Redesigning a nanobody against an Empedobacter ASCH domain protein

The surface this nanobody covers is part strand and part loop. On the target, an ASCH domain-containing protein from Empedobacter, the strands present greasy side chains among polar and charged ones, while the loops add prolines and asparagines.

Target sequence: MTNLFQANPNQYFSLIGKSVNDELFQSFQTEFESDISEQNIPQGKIVLYKEKGISVKIVDEMIVSIKFYLSPNPICKVYEGQNIFDLNRNIDETQVRKSNDYQRIINNDPNRLANDYSRLNCLFSFDSMTGEFLTIEILNKL

Starting nanobody: QVQLQESGGGLVQAGGSLRLSCAASGNFFSLSTYGWYRQAPGKEREFVAAISSGGSTKYADSVKGRFTISRDNAKNTVYLQMNSLKPEDTAVYYCASSSGDYWGQGTQVTVSS

Predicted starting complex, target first:
């Protein structure tokens, strides 16, 4: 199936915890055969799918997160697929901050350029200087 | 394919100056917030300075008055002018966009006493 993930964004959650050798991830790689770059990090690597606005973090040969880039950036194209969780891309950080559905996350870098919020195993990040919706990162399976 | 590349580091005596550059490739440089971070050996990465797409700036307290961040949208480049350098400024300096990733290898700054 050539559009398993693009036709059903809940399938992205099923990748978390899978080995890089799992058939599901190989299906993902086939669907997203595009301008790919890899960056080594101390814990493993990040695979960036530049034309799709998606990155995958891999630690110990397991997929640990998938990030979707929602605003113009120098790293990749903006993700233009279906909404994750039906989230409207135009949602305002002020609305998120007032919502009982989101929890503000304080990270180890208090000067990080983004404000982070968690909901339903995802991290939602907003530009701390402009309020622009930057990324959604899936951190766990459903 | 490096999207952000740092340059301009080097060895300098205390009290001296350096200008770091962060060259971005891509169509959306002017639409992003950019920041500089640094990491000394054995220490956690720390924030140094940021500049938004609208030109607003933010600085860590340890560098206020000594460092100036700027951007040149025609050259797709962010700069960090570092004056009155101290040995504690010794670190690898990284630039990043507000998306939380850094994709450069950094540039070493060494300030000798």
């Amino acid at each position: 199936m050539t559009n398993l993930f693009q036709a059903n964004p809940n399938q992205y959650f099923s990748l978390i915890g899978k080995s890089v050798n799992d058939e599901l991830f190989q299906s993902f790689q086939t669907e997203f055969e595009s301008d790919i770059s890899e960056q080594n990090i101390p814990q493993g690597k990040i695979v960036l799918y530049k034309e799709k606005g998606i990155s995958v973090k891999i630690v110990d040969e397991m997929i640990v997160s998938i990030k979707f880039y929602l605003s113009p950036n120098p790293i990749c194209k903006v993700y233009e697929g279906q909404n994750i969780f039906d989230l409207n891309r135009n949602i305002d950080e002020t609305q998120v901050r007032k919502s009982n559905d989101y929890q503000r996350i304080i990270n180890n870098d208090p000067n990080r350029l983004a404000n982070d919020y968690s909901r339903l195993n995802c991290l939602f990040s907003f530009d701390s200087m402009t309020g622009e919706f930057l990324t959604i990162e899936i951190l766990n399976k459903l | 394919q490096v999207q952000l590349q740092e340059s301009g580091g080097g060895l300098v005596q205390a009290g001296g100056s350096l200008r770091l550059s962060c060259a971005a490739s891509g169509n959306f440089f002017s639409l992003s917030t950019y920041g500089w971070y640094r990491q000394a050996p054995g220490k956690e990465r720390e924030f140094v300075a940021a500049i938004s797409s609208g030109g607003s700036t933010k600085y860590a307290d340890s560098v206020k008055g000594r460092f100036t961040i700027s951007r040149d949208n025609a050259k797709n480049t962010v700069y960090l002018q570092m004056n009155s350098l101290k040995p504690e400024d010794t670190a690898v300096y990284y630039c990043a966009s507000s998306s939380g990733d850094y994709w450069g290898q950094g540039t070493q700054v060494t300030v000798s006493s």

Every structure and binding outcome here is computed, and none was measured. Numbering runs sequentially along each chain rather than following an antibody scheme. All changes are in the binder, and each variant is built on and compared with the running best, initially the starting nanobody.

Q: Do Ser32Asp in CDR1 and Ser99Asn in CDR3 help, hurt or leave predicted binding alone?

A: They hurt badly. Both serines lightly brush the target's loop around Asn73, and the variant has no reliable binding pose. Either change could be responsible, and neither is kept.

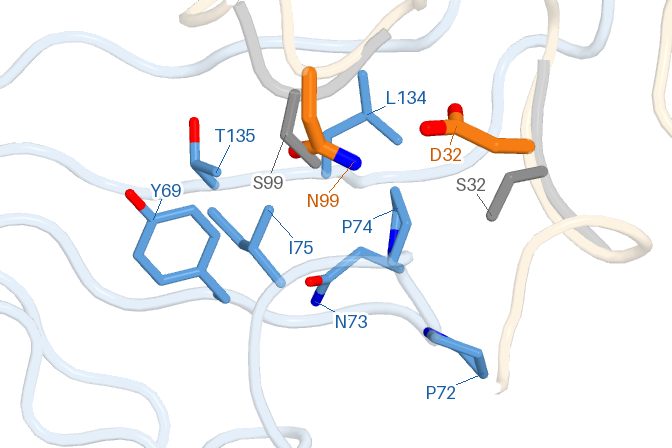
Ser32Asp and Ser99Asn by target Asn73 and Pro74, with old side chains gray, new ones orange and target residues blue. These views use one predicted model apiece and draw its polar contacts as dashes; the description keeps to bonds found in a majority of the models.

Q: Is predicted binding lower or higher after Asp101Gln in CDR3?

A: Lower. Asp101 forms a salt bridge with target Lys67 and a hydrogen bond with target Tyr69. Neutral glutamine only grazes the lysine, suggesting that the negative charge matters. Aspartate stays.

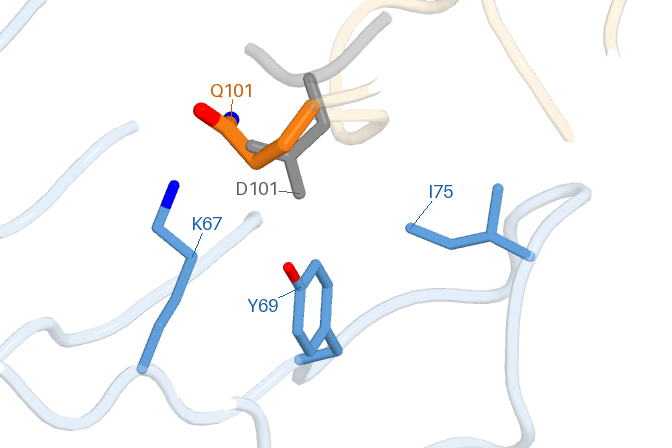
Asp101Gln with target Lys67, Tyr69 and Ile75.

Q: What does Ser98Tyr in CDR3 do to predicted affinity?

A: It leaves it about the same. Serine's hydrogen bond to target Asp127 goes, while tyrosine rests against target Tyr69, Asn73, Ile75 and Leu134 and bonds to that leucine's backbone. The binder shifts and loses contacts elsewhere, perhaps cancelling the gain. The change is dropped.

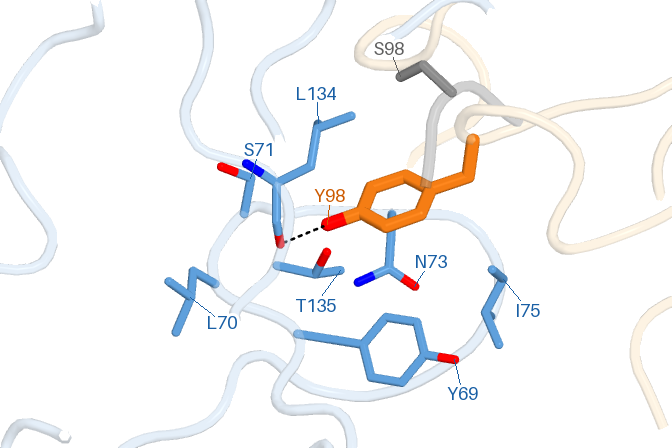
Ser98Tyr with target Tyr69, Asn73, Ile75 and Leu134.

Q: Do Leu31Pro and Thr33Leu in CDR1, with Ser99Pro, weaken the modelled interaction?

A: Yes, severely, and no dependable pose emerges. Leu31 lay against target Pro72, and Thr33 hydrogen-bonded to target Asp127, which leucine cannot do. The prolines may also distort their loops. All are discarded.

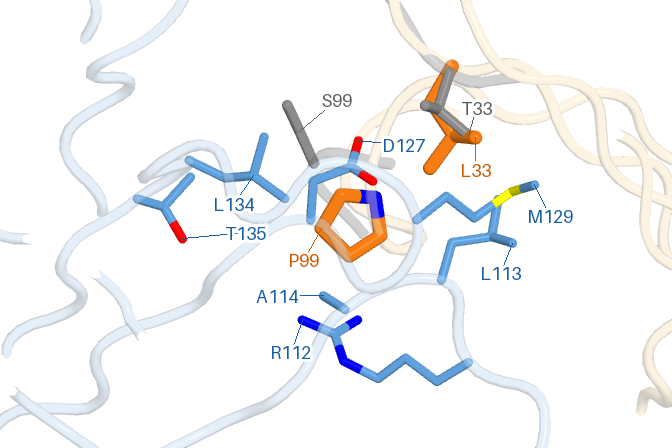
Ser99Pro and Thr33Leu laid onto the earlier pose, near target Asp127, Met129 and Leu134.

Q: How do Ser99Tyr and Asp101Tyr rate for predicted binding?

A: They hurt greatly. The pair adds bulky rings to CDR3 and removes the charge facing target Lys67. With the pose uncertain, their effects cannot be separated, and the running best stands.

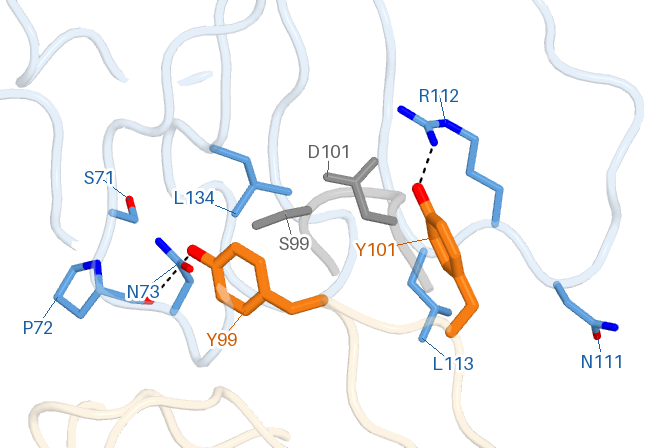
Ser99Tyr and Asp101Tyr, with target Asn73, Leu113 and Leu134 among the residues drawn.

Q: Is binding expected to fall or rise with Lys58Val in CDR2 plus Ser98Lys and Tyr102His in CDR3?

A: It is predicted to fall steeply, leaving no settled pose. Lys58 and Tyr102 only skimmed target Met129 and Gln39 respectively, while Ser98 bonded to target Asp127. These contacts single out no culprit, and the variant is dropped.

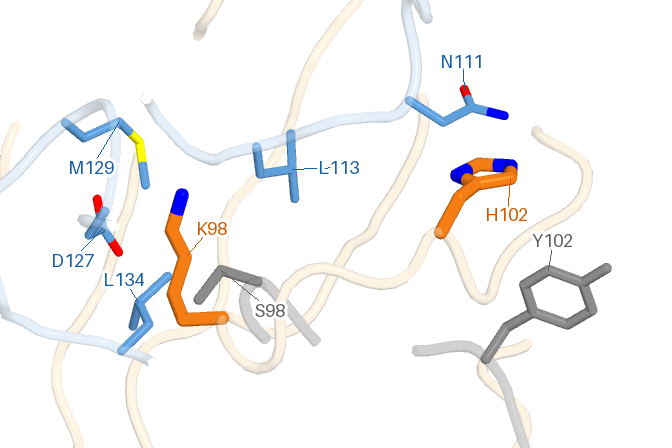
Ser98Lys and Tyr102His with target Leu113, Asp127 and Met129.

Q: What happens to computed affinity with Thr33His and Tyr34Lys in CDR1, plus Asp101Ile?

A: It drops sharply, and the binder cannot be placed reliably. The original residues engaged target Asp127, Pro74 and Lys67 respectively, so several footholds are disturbed at once. Nothing is carried forward.

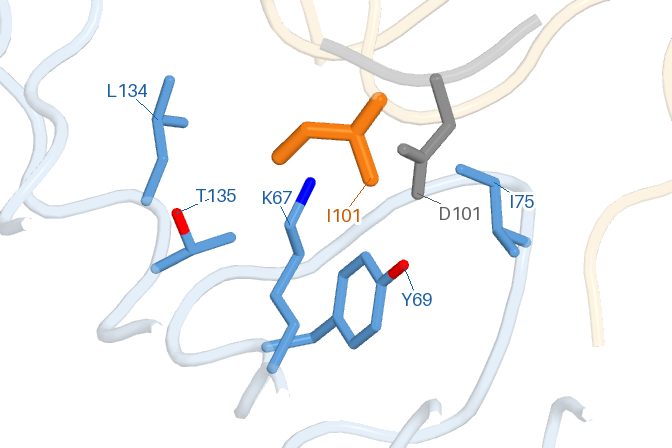
Asp101Ile laid onto the earlier pose, near target Lys67 and Tyr69.

Q: Do Phe28Met and Gly35Ala in CDR1 weaken predicted binding?

A: No, it is essentially unaffected. Methionine covers target Pro72 as phenylalanine did, and alanine's methyl firms up a faint contact with target Leu113. These modest hydrophobic changes are not retained.

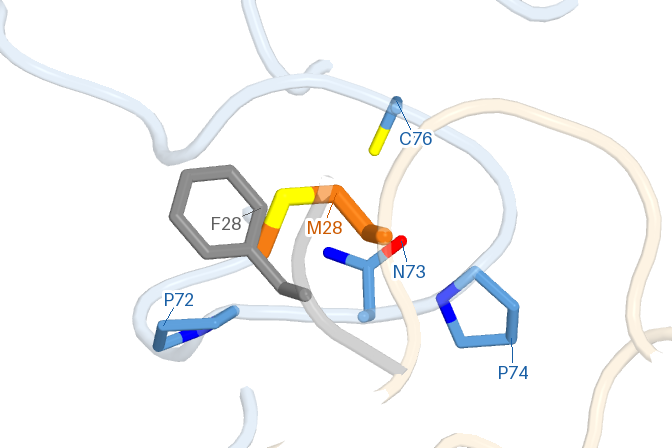
Phe28Met beside target Pro72, Asn73 and Pro74.

Q: Are Ser32Gln and the CDR3 change Ser97Ile predicted to be helpful, harmful or neutral?

A: Neutral. Glutamine reaches the backbone of target Pro72 with a hydrogen bond, and isoleucine extends serine's contact with target Pro74 to Asn73 and Ile75. But binder Thr33 and Tyr37 lose contact with target Met129 and Leu113, a possible offset. Neither change stays.

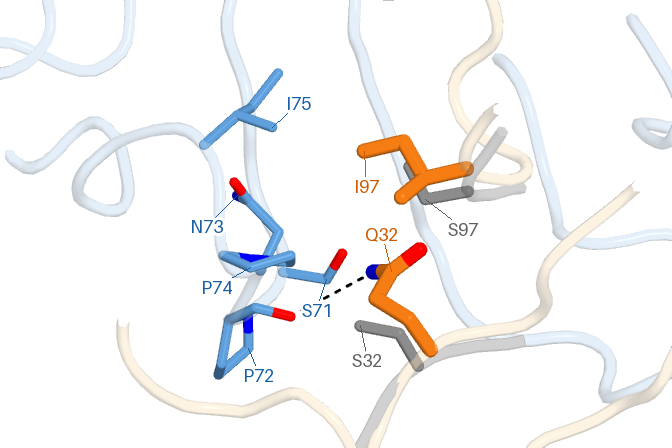
Ser32Gln and Ser97Ile along the target loop from Ser71 to Ile75.

Q: Is modelled binding lower or higher after Tyr34Ser?

A: Neither; it is much the same. The ring lay on target Pro74, whereas serine makes no lasting contact, and binder Phe28 and Thr33 lose some packing too. The ring thus seems dispensable, though the running best keeps it.

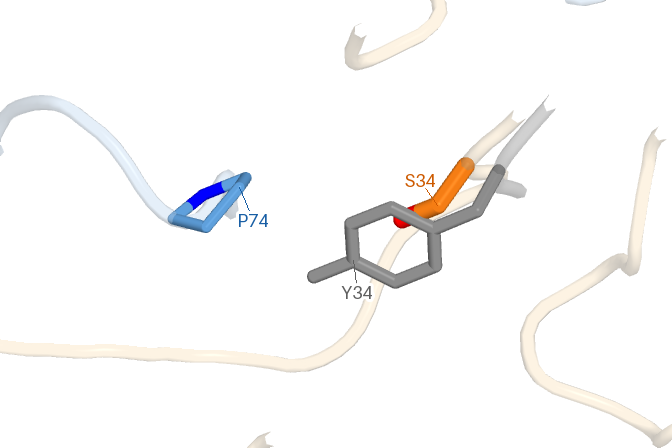
Tyr34Ser with target Pro74.

Q: What do Thr33His and the CDR2 change Thr57Tyr do to expected affinity?

A: They reduce the predicted affinity greatly, with no trustworthy pose. Thr57 merely grazed target Met129, whereas Thr33 bonded to target Asp127. Every replacement of Thr33 so far accompanies a collapse, hinting that its small hydroxyl side chain matters, but none comes alone. Both threonines stay.

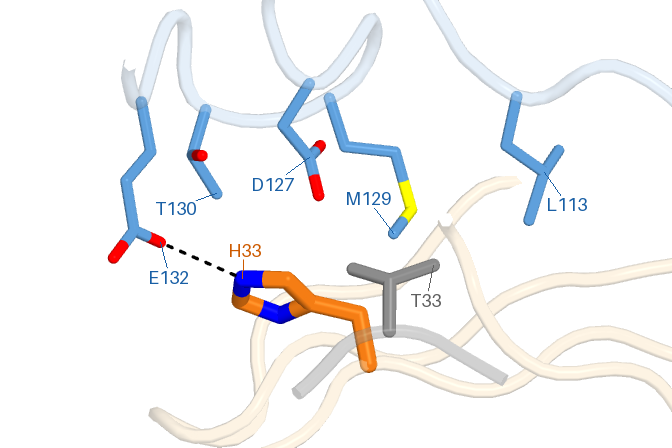
Thr33His near target Asp127, Met129 and Glu132.

Q: Does Tyr102Phe weaken the computed interaction?

A: No, it is predicted to tighten. Tyrosine hardly reached target Gln39, but phenylalanine settles against target Gln39, Ile46, Leu48 and Ile75. Shedding the hydroxyl probably lets the ring enter this largely greasy patch without burying a polar group. Despite some packing lost at binder Thr33 and Tyr37, this becomes the running best.

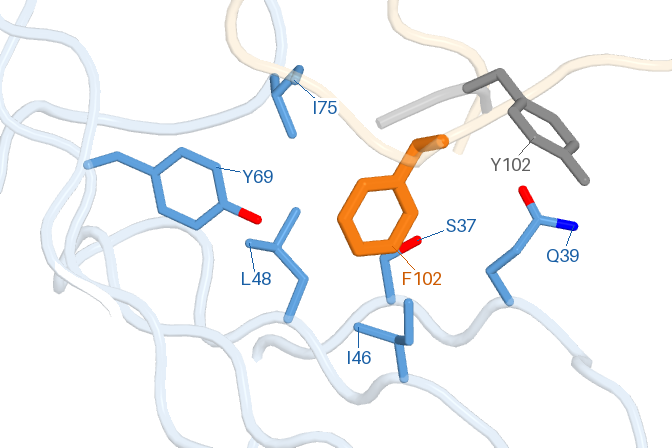
Tyr102Phe with target Gln39, Ile46, Leu48 and Ile75.

Q: Do Ser99Ala, Asp101Asn and Phe102Val help or hurt predicted binding?

A: They hurt heavily, and the pose becomes uncertain. Ser99 touched target Asn73, asparagine lacks the charge that paired with target Lys67, and valine is probably too short for the patch phenylalanine filled. Any could contribute, and none is kept.

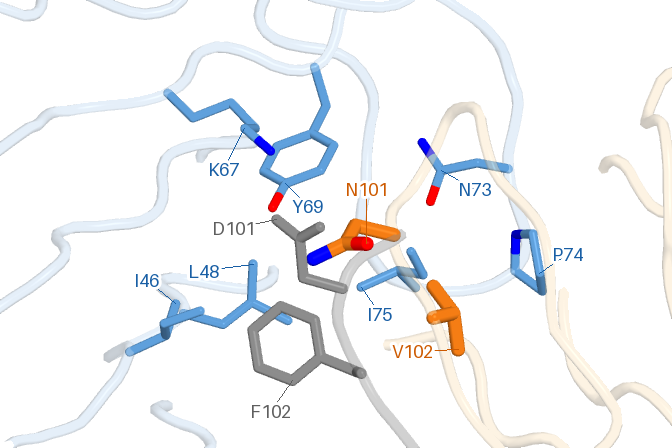
Asp101Asn and Phe102Val laid onto the earlier pose, near target Ile46, Leu48 and Lys67.

Q: Is predicted binding lower or higher after Phe28Gln, Ser32Thr and Ser98Ala?

A: Higher. Yet Gln28 gives up phenylalanine's contact with target Pro72, Ala98 loses the hydrogen bond to target Asp127, and Thr32, like serine, touches the target only lightly. The contacts do not explain the gain. All three enter the running best.

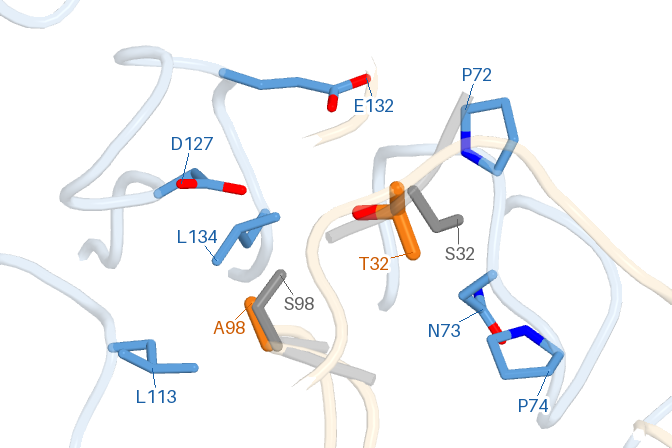
Ser32Thr and Ser98Ala with target Pro72, Pro74, Asp127 and Leu134.

Q: What does Ser30Val in CDR1 do to modelled affinity?

A: Very little. Valine still sits against target Pro72 and Asn73 but lacks serine's hydrogen bonds to their backbone, so those bonds appear to be optional. Serine stays.

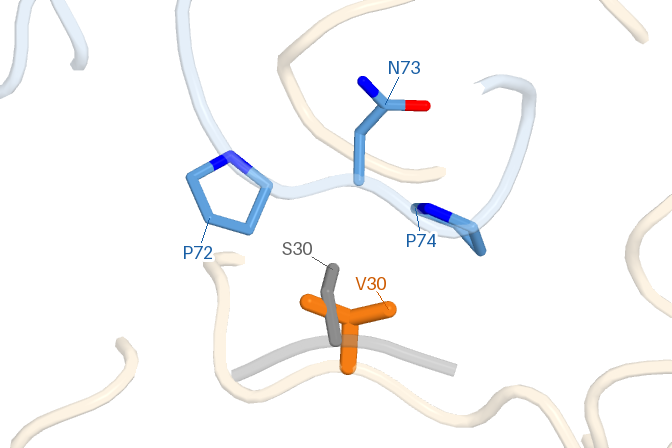
Ser30Val with target Pro72, Asn73 and Pro74.

Q: Do Tyr34Met, Asp101Tyr and Phe102Lys weaken the predicted interaction?

A: Yes. Met34 only brushes target Pro74, Tyr101 trades the salt bridge with target Lys67 for contact with Ile46, and Lys102 leaves the greasy patch. Earlier single changes point to the CDR3 losses as the likelier cause. The variant is dropped.

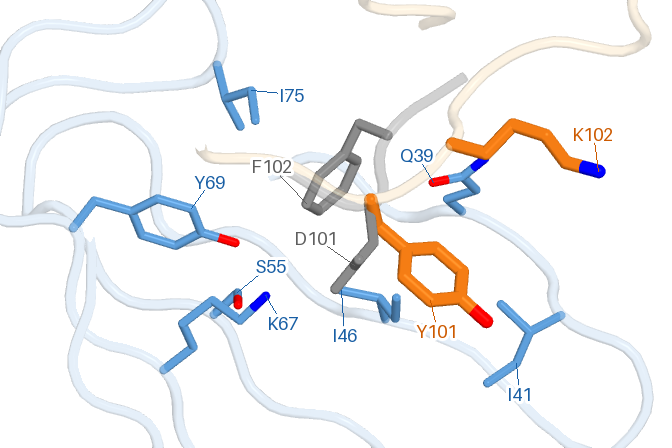
Asp101Tyr and Phe102Lys with target Gln39, Ile46 and Lys67.

Q: How do Gln28Gly and Ser99Gln rate for predicted binding?

A: They help. Position 28 stays marginal, but Gln99 turns serine's faint touches into packing against target Tyr69, Asn73 and Leu134, plus a hydrogen bond to target Ser71. Binder Leu31 regains target Pro72 as Ser30 loses its packing. Glutamine's reach and polar tip plausibly explain the gain, though the changes are not tested separately. Both are kept.

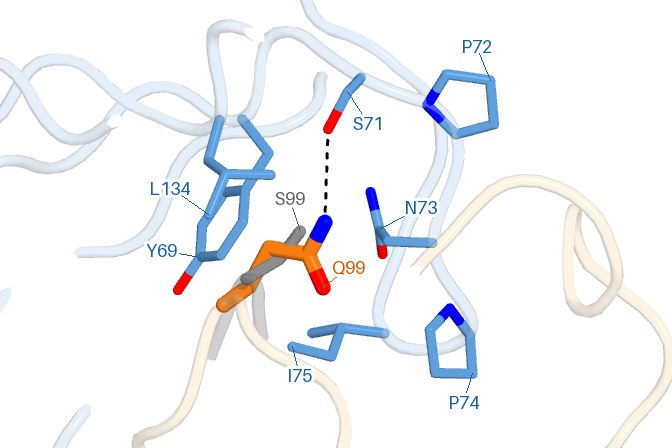
Ser99Gln with target Tyr69, Ser71, Asn73 and Leu134.

That last variant is the best overall, with a confidently modelled interface and far better predicted binding than the start. It carries Phe28Gly, Ser32Thr, Ser98Ala, Ser99Gln and Tyr102Phe.

Final nanobody: QVQLQESGGGLVQAGGSLRLSCAASGNGFSLTTYGWYRQAPGKEREFVAAISSGGSTKYADSVKGRFTISRDNAKNTVYLQMNSLKPEDTAVYYCASAQGDFWGQGTQVTVSS

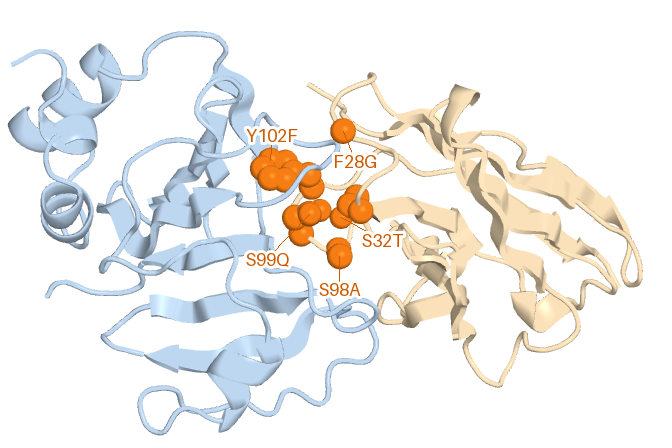
The final complex, with the target pale blue, the binder pale orange and side chains that differ from the start as orange spheres.

The predictions favor a binder anchored through CDR3, with a hydrophobic ring at 102 against target Ile46, Leu48 and Ile75, and a negative charge at 101 facing target Lys67. Single changes support both. On less direct evidence, they favor glutamine at 99 reaching target Ser71 and threonine at 33 bonding to target Asp127. Binder Leu31, Tyr34 and Ser97 cover the target's Pro72 and Pro74, while framework Tyr37, Arg45 and Phe47 meet target Asn111, though these contacts are not shown to be essential.

Binder positions 28, 30, 34 and 98 tolerate some variety, and extra contacts alone do not ensure a gain. The predictions argue against removing the charge at 101, putting small or polar side chains at 102, or crowding position 33, with the caution that most unfavorable variants combine several changes.